# A nanobody against a TusA family sulfurtransferase

The starting design is a nanobody (VHH) of 123 residues, seated against the helices and adjoining loops of a TusA family sulfurtransferase from Actinomycetes. Nothing here has been measured: the structures and all effects on binding are a model's predictions.

Target sequence: MNLELDCRGLLCPLPVIKLAKALPTVAVGDTVTVLADDPAAATDIAAWCRMRAQELVSAAENTYVVRRLS

Starting nanobody: EVQLVESGGGVVQPGGSLRLSCAASGFTLSDYINYWYRQAAGIERELIASINRRGHTSYVDSVKGRFTISRDNSENTMYLQMNSLRAEDTGLYYCAALRFGDGDSPADFAFYWGQGTLVTVSS

In silico complex, binder last:
Amino acid sequence: MNLELDCRGLLCPLPVIKLAKALPTVAVGDTVTVLADDPAAATDIAAWCRMRAQELVSAAENTYVVRRLS
Amino acid sequence: EVQLVESGGGVVQPGGSLRLSCAASGFTLSDYINYWYRQAAGIERELIASINRRGHTSYVDSVKGRFTISRDNSENTMYLQMNSLRAEDTGLYYCAALRFGDGDSPADFAFYWGQGTLVTVSS
């Protein structure tokens, strides 16, 4: 399952907050895709995934795919 | 009381330099990811530089090689050294700080903005 969050136009910290709230709503092994155009989102999401032991599957130009591992 | 206060803005000629300061009170700046954003008239606020808790820095392409972010933990202050300034660098410069919790809950986000310091690059 893939859930998509459209966070374009939102500044730090809103994209990572919305990701943090959404990831528990999907099953372990599923993904959440975050669309964000604030470049700070890359740093925030990567740091959050590291802190929470979740997988940042891809991070390319405004698109961040995060897989729930726990 | 939590505060971020920017200073060091001013008027400078193209090619000139300025050093901005962001002094934090009420929290320890190095426990946070720290950012500089800027906002020109009629444009959305944009990220320009960041420094993480371990001291690793990142820059957007438009400032890379010209701007340097640094942090002095003993003064609880971060800096933005701006060299080779251009007219398009004109704007309000804001610092910001983000912390998210460790452990079981993402709910412990703490985020602070400063009020901005004006940089004008004009000939």
């Amino acid at each position: 399952m893939n859930l998509e969050l459209d966070c374009r136009g939102l500044l730090c910290p809103l994209p990572v907050i919305k990701l943090a709230k959404a990831l528990p709503t999907v099953a372990v092994g599923d993904t959440v895709t975050v669309l964000a155009d604030d470049p700070a989102a890359a740093t925030d999401i990567a740091a959050w995934c590291r802190m929470r032991a979740q997988e940042l599957v891809s991070a390319a130009e405004n698109t961040y795919v995060v897989r729930r591992l726990s | 009381e939590v505060q971020l206060v920017e200073s060091g803005g001013g008027v400078v000629q193209p090619g000139g330099s300025l050093r901005l300061s962001c002094a934090a009170s009420g929290f320890t700046l190095s426990d946070y990811i720290n950012y500089w954003y800027r906002q020109a008239a009629g444009i959305e606020r944009e990220l320009i530089a960041s420094i993480n808790r371990r001291g690793h820095t990142s820059y957007v392409d438009s400032v890379k090689g010209r701007f340097t972010i640094s942090r002095d933990n003993s003064e609880n202050t971060m800096y933005l050294q701006m060299n080779s300034l251009r007219a398009e660098d004109t704007g309000l410069y804001y610092c910001a700080a983000l912390r998210f919790g460790d452990g079981d809950s993402p709910a412990d986000f703490a985020f602070y903005w400063g009020q901005g310091t004006l940089v004008t690059v004009s000939s």

Residues are numbered sequentially along each chain, not by an antibody scheme.

The nanobody's CDR3 supplies a broad, mostly nonpolar surface. Its Leu98 lies against target Pro13 and Asp44, and its Phe111 against target Cys12 and Pro13. Its Phe109 covers target Val16, Ile17, Ala20 and Trp48, while its Phe100 meets target Ala47, Trp48 and Met51. In the same loop, Pro106 rests on target Ala20, and the backbone of Gly103 forms a hydrogen bond with target Arg52.

From CDR1, Ile33 leans on target Thr43, and Tyr35 touches target Cys12 and Ala40 while hydrogen bonding to Asp44. The framework also takes part: Tyr37 bonds to target Asp38, Arg45 lies along target Leu11, and Leu47 covers target Pro39 and Ala40. In CDR2, Arg54 sits near the like charge of target Arg50.

Each candidate is made from the best design so far, called the baseline, and is compared with it.

## Around the target's Cys12, Pro13 and Thr43

If Tyr35Asn/Gly101Val is tested, it is expected to come out far behind the baseline. The binder's Tyr35 combines a ring that contacts target Cys12 and Ala40 with a hydroxyl that reaches Asp44, whereas its Gly101 only grazes target Met51. The candidate has no reliably modelled pose. Asparagine is probably too short to do the tyrosine's work, but valine could also strain CDR3, and the pair does not separate these effects.

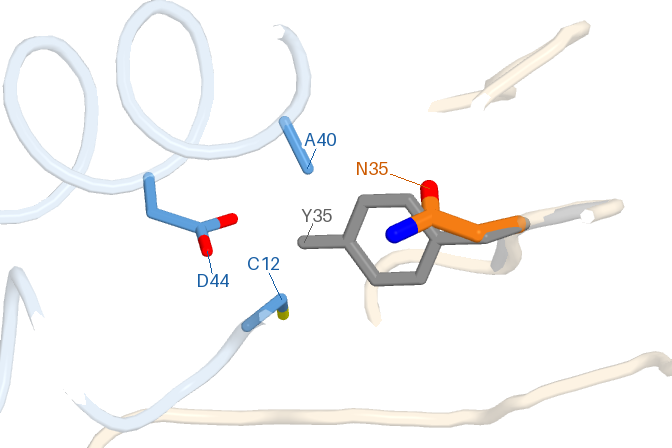
Tyr35Asn laid onto the earlier design's pose, with the old side chain gray, the new one orange, and target Cys12, Ala40 and Asp44 blue. Here and below, any dashes link polar atoms that lie close in one sampled model; the description keeps to bonds found in a majority of the models.

Here is what Arg53Gln/Phe111Leu does to this binder: it sharply lowers predicted affinity. In the baseline, binder Arg53 makes only glancing contact with target Met51, while binder Phe111 lies against target Cys12 and Pro13. Aromatic faces pair well with proline rings, so the missing phenylalanine is the likelier cause. The candidate's placement is too uncertain to confirm this.

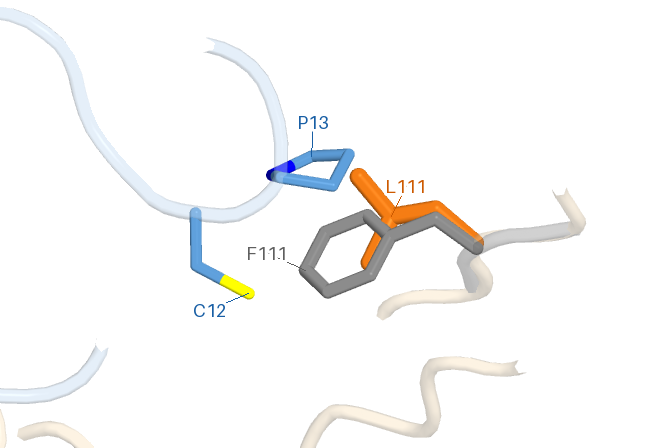
Phe111Leu laid onto the earlier design's pose, beside target Cys12 and Pro13.

Predicted affinity for the target after Asp31Thr/Ser50Asp is improved. Binder position 31 has no lasting contact with either side chain. Ser50 has none either, but the new Asp50 lies against target Thr43 and hydrogen bonds to it, and binder Tyr35 adds packing against target Asp44. A carboxylate reaches farther than serine and is a good acceptor for a threonine hydroxyl, which suggests, without proving, that position 50 supplies the gain. Both replacements enter the baseline.

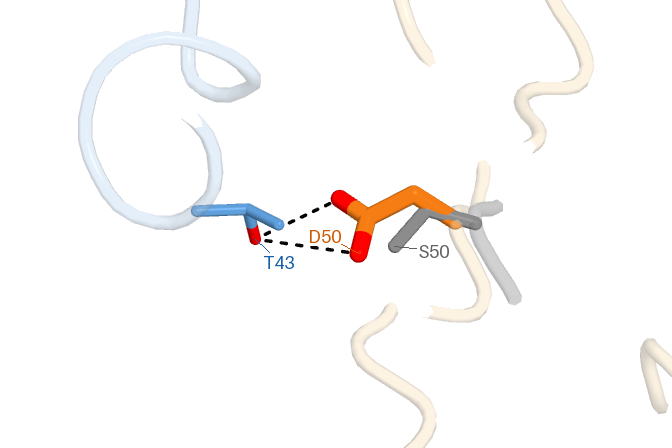
Ser50Asp with target Thr43.

The binder carrying Ser58His/Phe111His is predicted to underperform the baseline by a wide margin. Its original Ser58 merely brushes target Thr43, while Phe111 covers target Cys12 and Pro13. No dependable pose emerges after the change. Histidine keeps a flat ring at 111 but is smaller and more polar, so this patch may need a hydrophobic ring in particular, although His58 could share the blame.

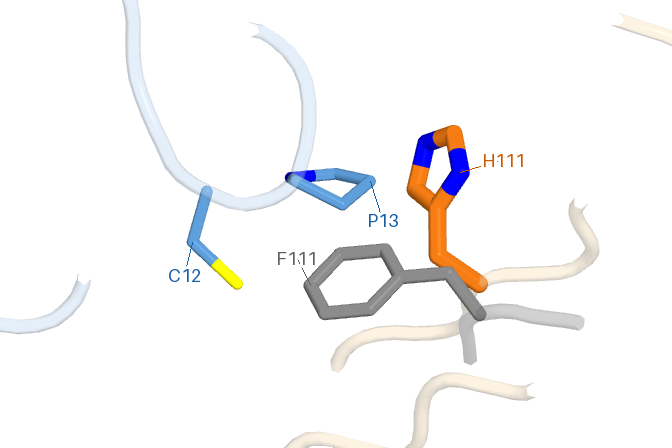
Phe111His with target Cys12 and Pro13.

## CDR3 along the target's helices

If Ser105Asp is tested, the prediction is that it comes out ahead of the baseline. Binder Ser105 has no persistent partner, whereas Asp105 makes a backbone hydrogen bond to target Arg52. Its neighbors adjust: Pro106 gains a backbone hydrogen bond to target Trp48 and gives up contact with target Ile17 and Lys21, while Ala107 settles against that lysine. Because the new bonds involve backbone, the aspartate may act through the shape of the loop, perhaps helped by a general attraction to the arginine. The replacement is carried forward.

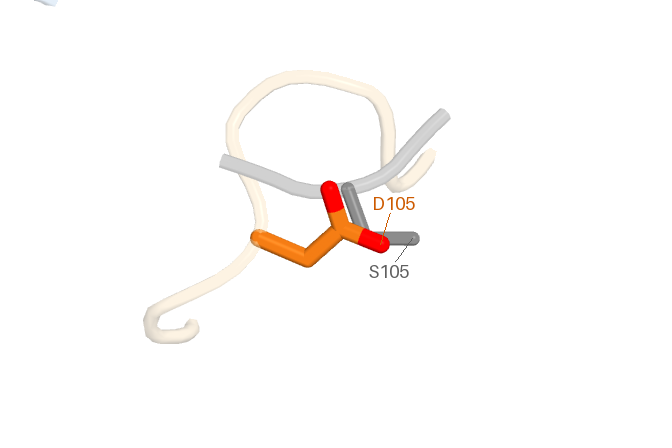
Ser105Asp, with no target residue near enough to be drawn.

The effect of Leu98Phe/Ala107Asp on this binder is to raise its computed affinity. At binder position 98, leucine touches target Pro13 and Asp44; phenylalanine keeps Pro13 and meets Val16 instead, a more uniformly nonpolar setting. At 107, simple contact with target Lys21 becomes a salt bridge. Both changes make chemical sense, and neither can be credited alone.

The surrounding contacts shift as well. Binder Phe100 leaves target Ala47 and picks up Ile17 and Ala20, and binder Arg54 comes to rest against target Arg50. Binder Arg45 loses target Leu11, and the bond from the Pro106 backbone to target Trp48 disappears. Phe98 and Asp107 both join the baseline.

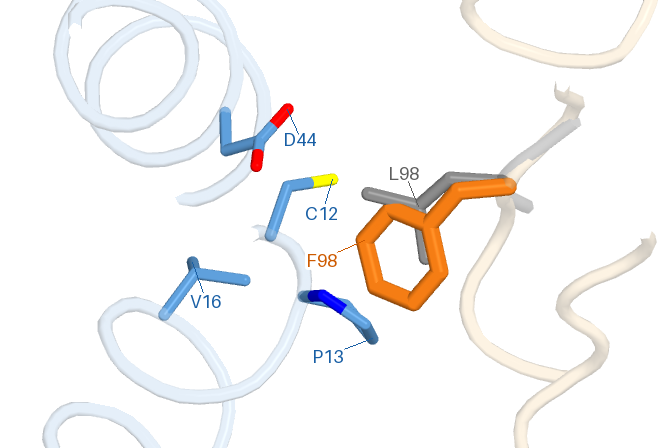
Leu98Phe among target Cys12, Pro13, Val16 and Asp44.

Modelled affinity after Pro106Asp is greatly reduced. The binder's proline now rests on target Ala20 and Lys21. Aspartate keeps Ala20, touches and hydrogen bonds to target Trp48, and forms a salt bridge with target Arg52, all of which looks attractive. Meanwhile, however, binder Phe100 returns to target Ala47 and loses Ile17 and Ala20. One reading is that the rigid proline holds CDR3 in a shape worth more than the added polar bonds, which must also pay for stripping water from a charge. Pro106 stays.

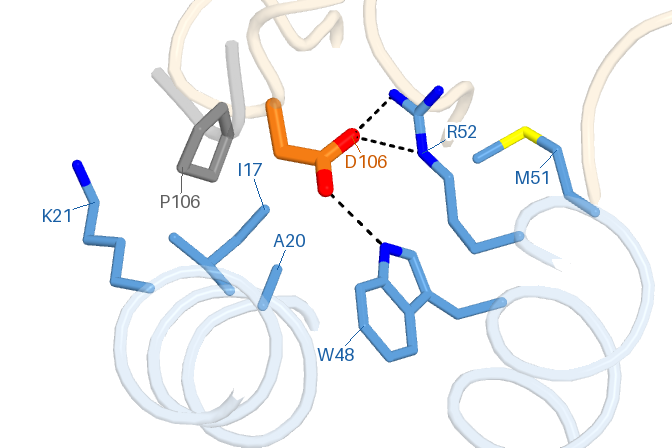
Pro106Asp with target Ile17, Ala20, Lys21, Trp48, Met51 and Arg52.

With Asp107Trp, the binder is expected to fall far short of the baseline in binding the target. The replacement removes the carboxylate paired with target Lys21, and the complex can no longer be modelled with confidence. Since this change is made alone, the loss belongs to position 107. It may reflect the missing charge, the bulk of the indole, or both.

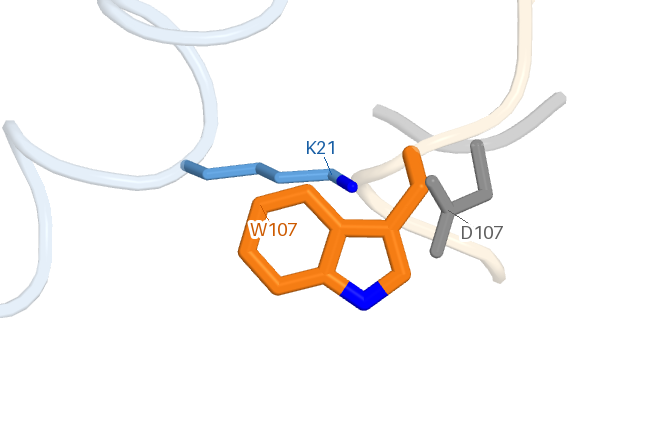
Asp107Trp laid onto the earlier design's pose, beside target Lys21.

## The CDR2 and CDR3 sides of the interface

If Asp50Ser/Ser58Tyr is tested, it should, by prediction, finish far behind the baseline. Binder Ser50 retains only a marginal contact with target Thr43, where aspartate has both packing and a hydrogen bond. Binder position 58 exchanges a faint touch on that threonine for a tyrosine ring against target Pro39. The new contact apparently cannot make up for the lost bond, or the tyrosine brings a cost of its own.

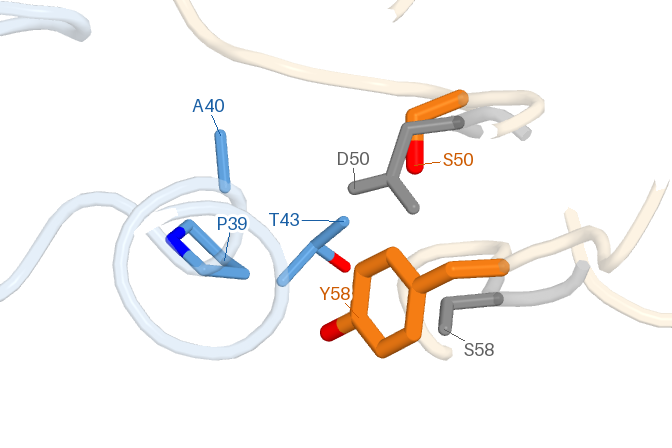
Asp50Ser/Ser58Tyr with target Pro39, Ala40 and Thr43.

Here is what Asp50Ser/Asp105Ser does: it lowers predicted affinity steeply. Both binder positions revert to their starting residues. The hydrogen bond to target Thr43 is again lost, while binder Asp104 gains contact with target Arg52. In the present baseline Asp105 no longer has a steady partner, and neither does the serine that replaces it. The visible loss is therefore at 50, though the earlier benefit of Ser105Asp alone suggests that both reversions may matter.

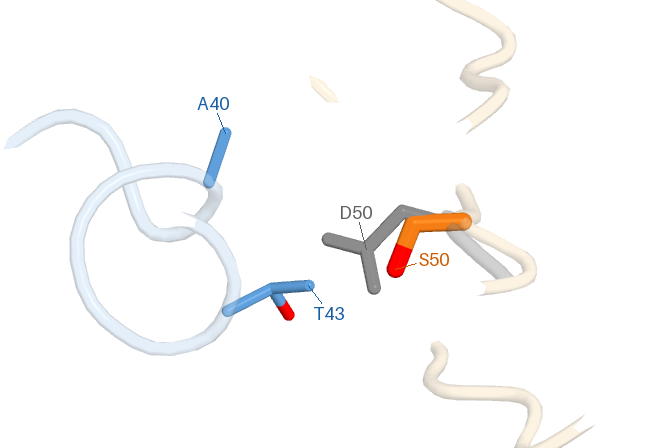
Asp50Ser with target Ala40 and Thr43.

Expected affinity for the target after Pro106Val/Phe111Ile is much reduced. The pair disturbs separate parts of CDR3: the proline on target Ala20 and Lys21, and the phenylalanine on target Cys12 and Pro13. The candidate cannot be placed reliably. Both new side chains are hydrophobic, so nonpolar character alone seems insufficient, and ring shape probably counts at one or both sites.

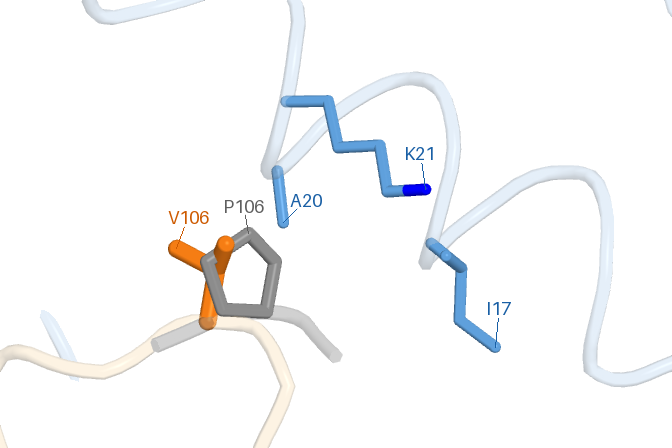
Pro106Val laid onto the earlier design's pose, with target Ile17, Ala20 and Lys21.

The binder carrying Asp50Ser/Phe98Leu is computed to bind far less well than the baseline. It gives up the carboxylate that bonds to target Thr43 and the ring that spans target Pro13 and Val16, and no trustworthy pose results. Both restored residues are accommodated in the starting complex, so their value may depend on the replacements made since. The share of each is unresolved.

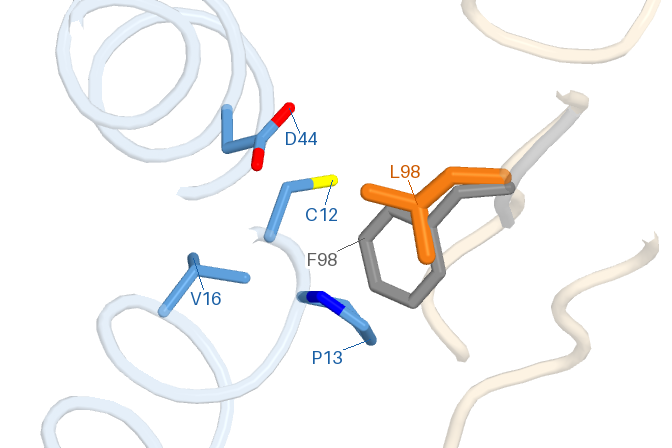
Phe98Leu laid onto the earlier design's pose, with target Cys12, Pro13, Val16 and Asp44.

## Facing the target's Thr43, Asp44 and Arg52

If Ile33Asn/Gly103Ser is tested, it is predicted to trail the baseline by a long way. Binder Ile33 sits against target Thr43, whereas Asn33 only skims Asp44. Binder position 103 is in slight contact with target Arg52 both before and after, and binder Arg45 regains target Leu11. The contacts point toward lost packing at 33, although a serine at 103 could also affect the loop.

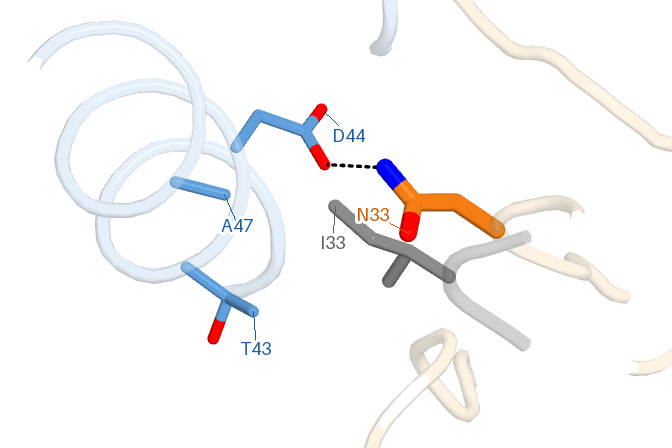
Ile33Asn, from the paired replacement, with target Thr43, Asp44 and Ala47.

What Ile33Asn does by itself is to lower modelled affinity severely. Here the asparagine does form a hydrogen bond to target Asp44, but the packing on Thr43 is gone, and binder Tyr35 loses its packing against Asp44. This replacement is thus sufficient for a large loss without Gly103Ser. Threonine has a methyl group as well as a hydroxyl, and covering its nonpolar side appears more valuable here than adding a polar bond next door.

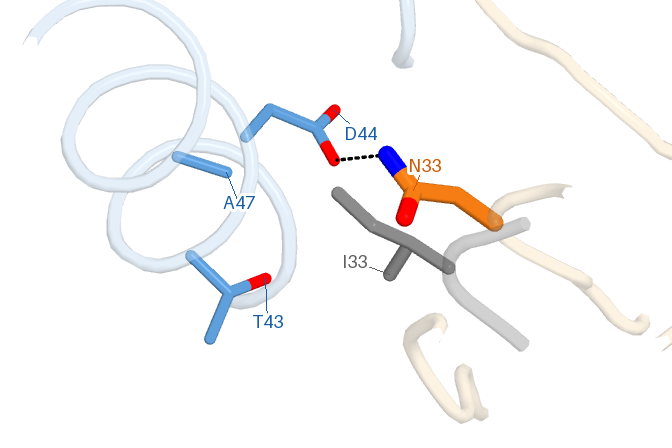
Ile33Asn alone, with target Thr43, Asp44 and Ala47.

Computed affinity after Ile33Pro is greatly reduced. The isoleucine that meets target Thr43 is removed, and the resulting pose is too uncertain to read. Proline is nonpolar, but it has less reach, restricts the backbone and lacks an amide hydrogen. It may therefore distort CDR1 as well as leave the threonine uncovered.

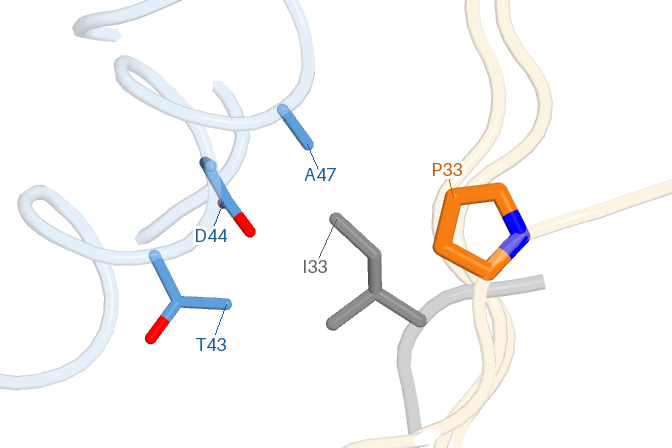
Ile33Pro with target Thr43, Asp44 and Ala47.

Carrying Gly103Tyr, the binder is predicted to underperform the baseline heavily. Its glycine only just reaches target Arg52, and the candidate has no well-defined pose, so the contacts do not explain the loss. The loop may need a backbone conformation that favors glycine, or may simply lack room for a large ring.

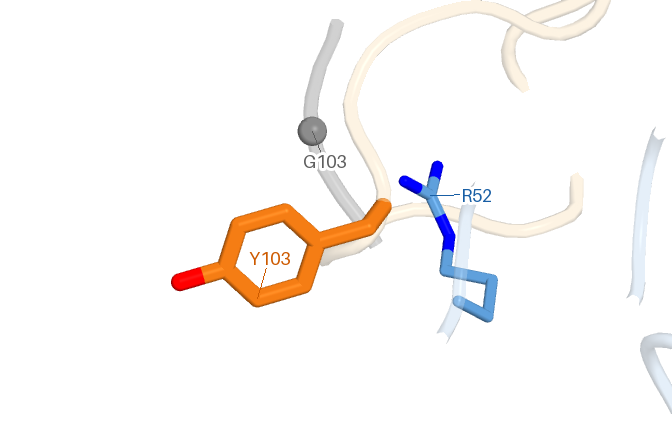
Gly103Tyr laid onto the earlier design's pose, beside target Arg52.

If Tyr35Asn/Asp104Lys is tested, it is expected to end up far behind the baseline. Binder Tyr35 contacts target Cys12, Ala40 and Asp44 and hydrogen bonds to the aspartate. Asn35 instead touches and bonds to target Thr43, with the nanobody in a different pose. Binder Asp104 lies at the fringe of target Arg52, while Lys104 finds no steady partner. Losing the tyrosine plausibly unseats the binder, though a positive charge near the arginine could contribute.

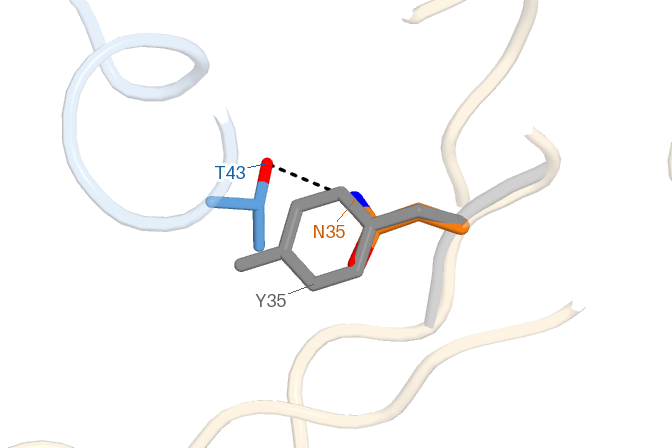
Tyr35Asn with target Thr43, the old binder laid onto the new pose.

The effect of Asn34Leu/Asp50Ser is to cut predicted affinity sharply. Binder position 34 makes no stable contact in either form, and Ser50 abandons target Thr43 for a light touch on Ala40. Binder Ile33 also loses the threonine. In the framework, Tyr37 leaves target Asp38 to lie against Leu11 and bond to the backbone of Cys12, while Leu47 picks up target Asp38. This rearrangement could follow from the missing carboxylate, from leucine altering the support beneath CDR1, or from both.

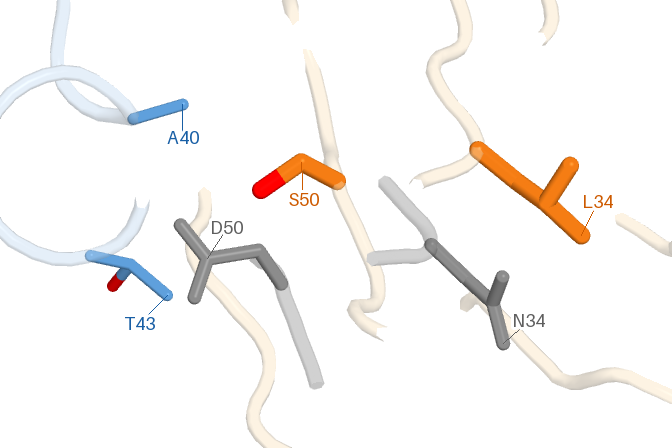
Asn34Leu/Asp50Ser with target Ala40 and Thr43.

Predicted affinity for the target after Ile33Ser is strongly reduced. The small serine gives up target Thr43 and scarcely reaches Asp44. Other contacts go with it: binder Asp50 stops packing against Thr43, and binder Tyr37 loses both its bond and its packing with target Asp38. Taken with the asparagine and proline results, this suggests that the nonpolar bulk of isoleucine helps seat this whole side of the nanobody.

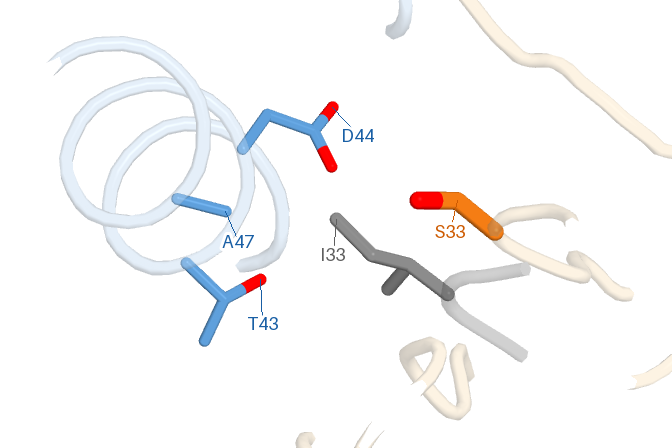
Ile33Ser with target Thr43, Asp44 and Ala47.

## The complex as a whole

The best design carries Asp31Thr/Ser50Asp/Leu98Phe/Ser105Asp/Ala107Asp. It is predicted to bind far better than the starting nanobody, and its interface is modelled with confidence.

Final sequence: EVQLVESGGGVVQPGGSLRLSCAASGFTLSTYINYWYRQAAGIERELIADINRRGHTSYVDSVKGRFTISRDNSENTMYLQMNSLRAEDTGLYYCAAFRFGDGDDPDDFAFYWGQGTLVTVSS

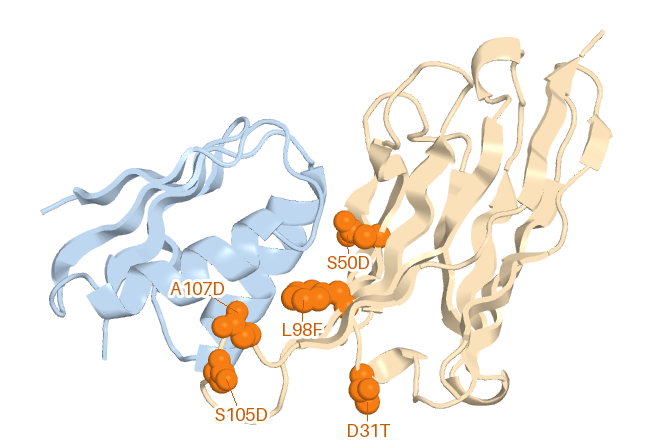
The whole final complex, with the target pale blue, the binder pale orange, and the side chains that differ from the start as orange spheres.

## What this target wants from a binder

The predictions favor an aromatic CDR3 over the target's nonpolar surface. Binder Phe98 and Phe111 gather around target Pro13, binder Phe100 covers target Val16, Ile17, Ala20, Trp48 and Met51, and binder Phe109 meets target Ile17. The case for Phe100 and Phe109 rests on contacts alone, as does that for framework Tyr37, Leu47 and Val60 along target Asp38 to Ala40, since none is varied.

Around target Thr43 and Asp44, the preferred binder has a branched hydrophobic isoleucine at 33, a tyrosine at 35 that both packs and donates a hydrogen bond, and an aspartate at 50 to accept one. Toward target Lys21 and Arg52, the predictions favor an acidic loop, with Asp107 in a salt bridge, Asp105 probably acting indirectly, and Gly103 and Pro106 retained. Single replacements support the choices at 33, 103, 105, 106 and 107, while those at 35, 50, 98 and 111 are inferred from paired changes.

The changes to avoid, on these predictions, are small polar residues or proline at binder position 33, shrinking the aromatic side chains, returning 50 to serine, and placing bulky rings at 103 or 107. Nor is a new polar bond enough to recommend a replacement: Asn33 and Asp106 each gain such bonding, and each is predicted to bind far more weakly than the design with the nonpolar residue it displaces.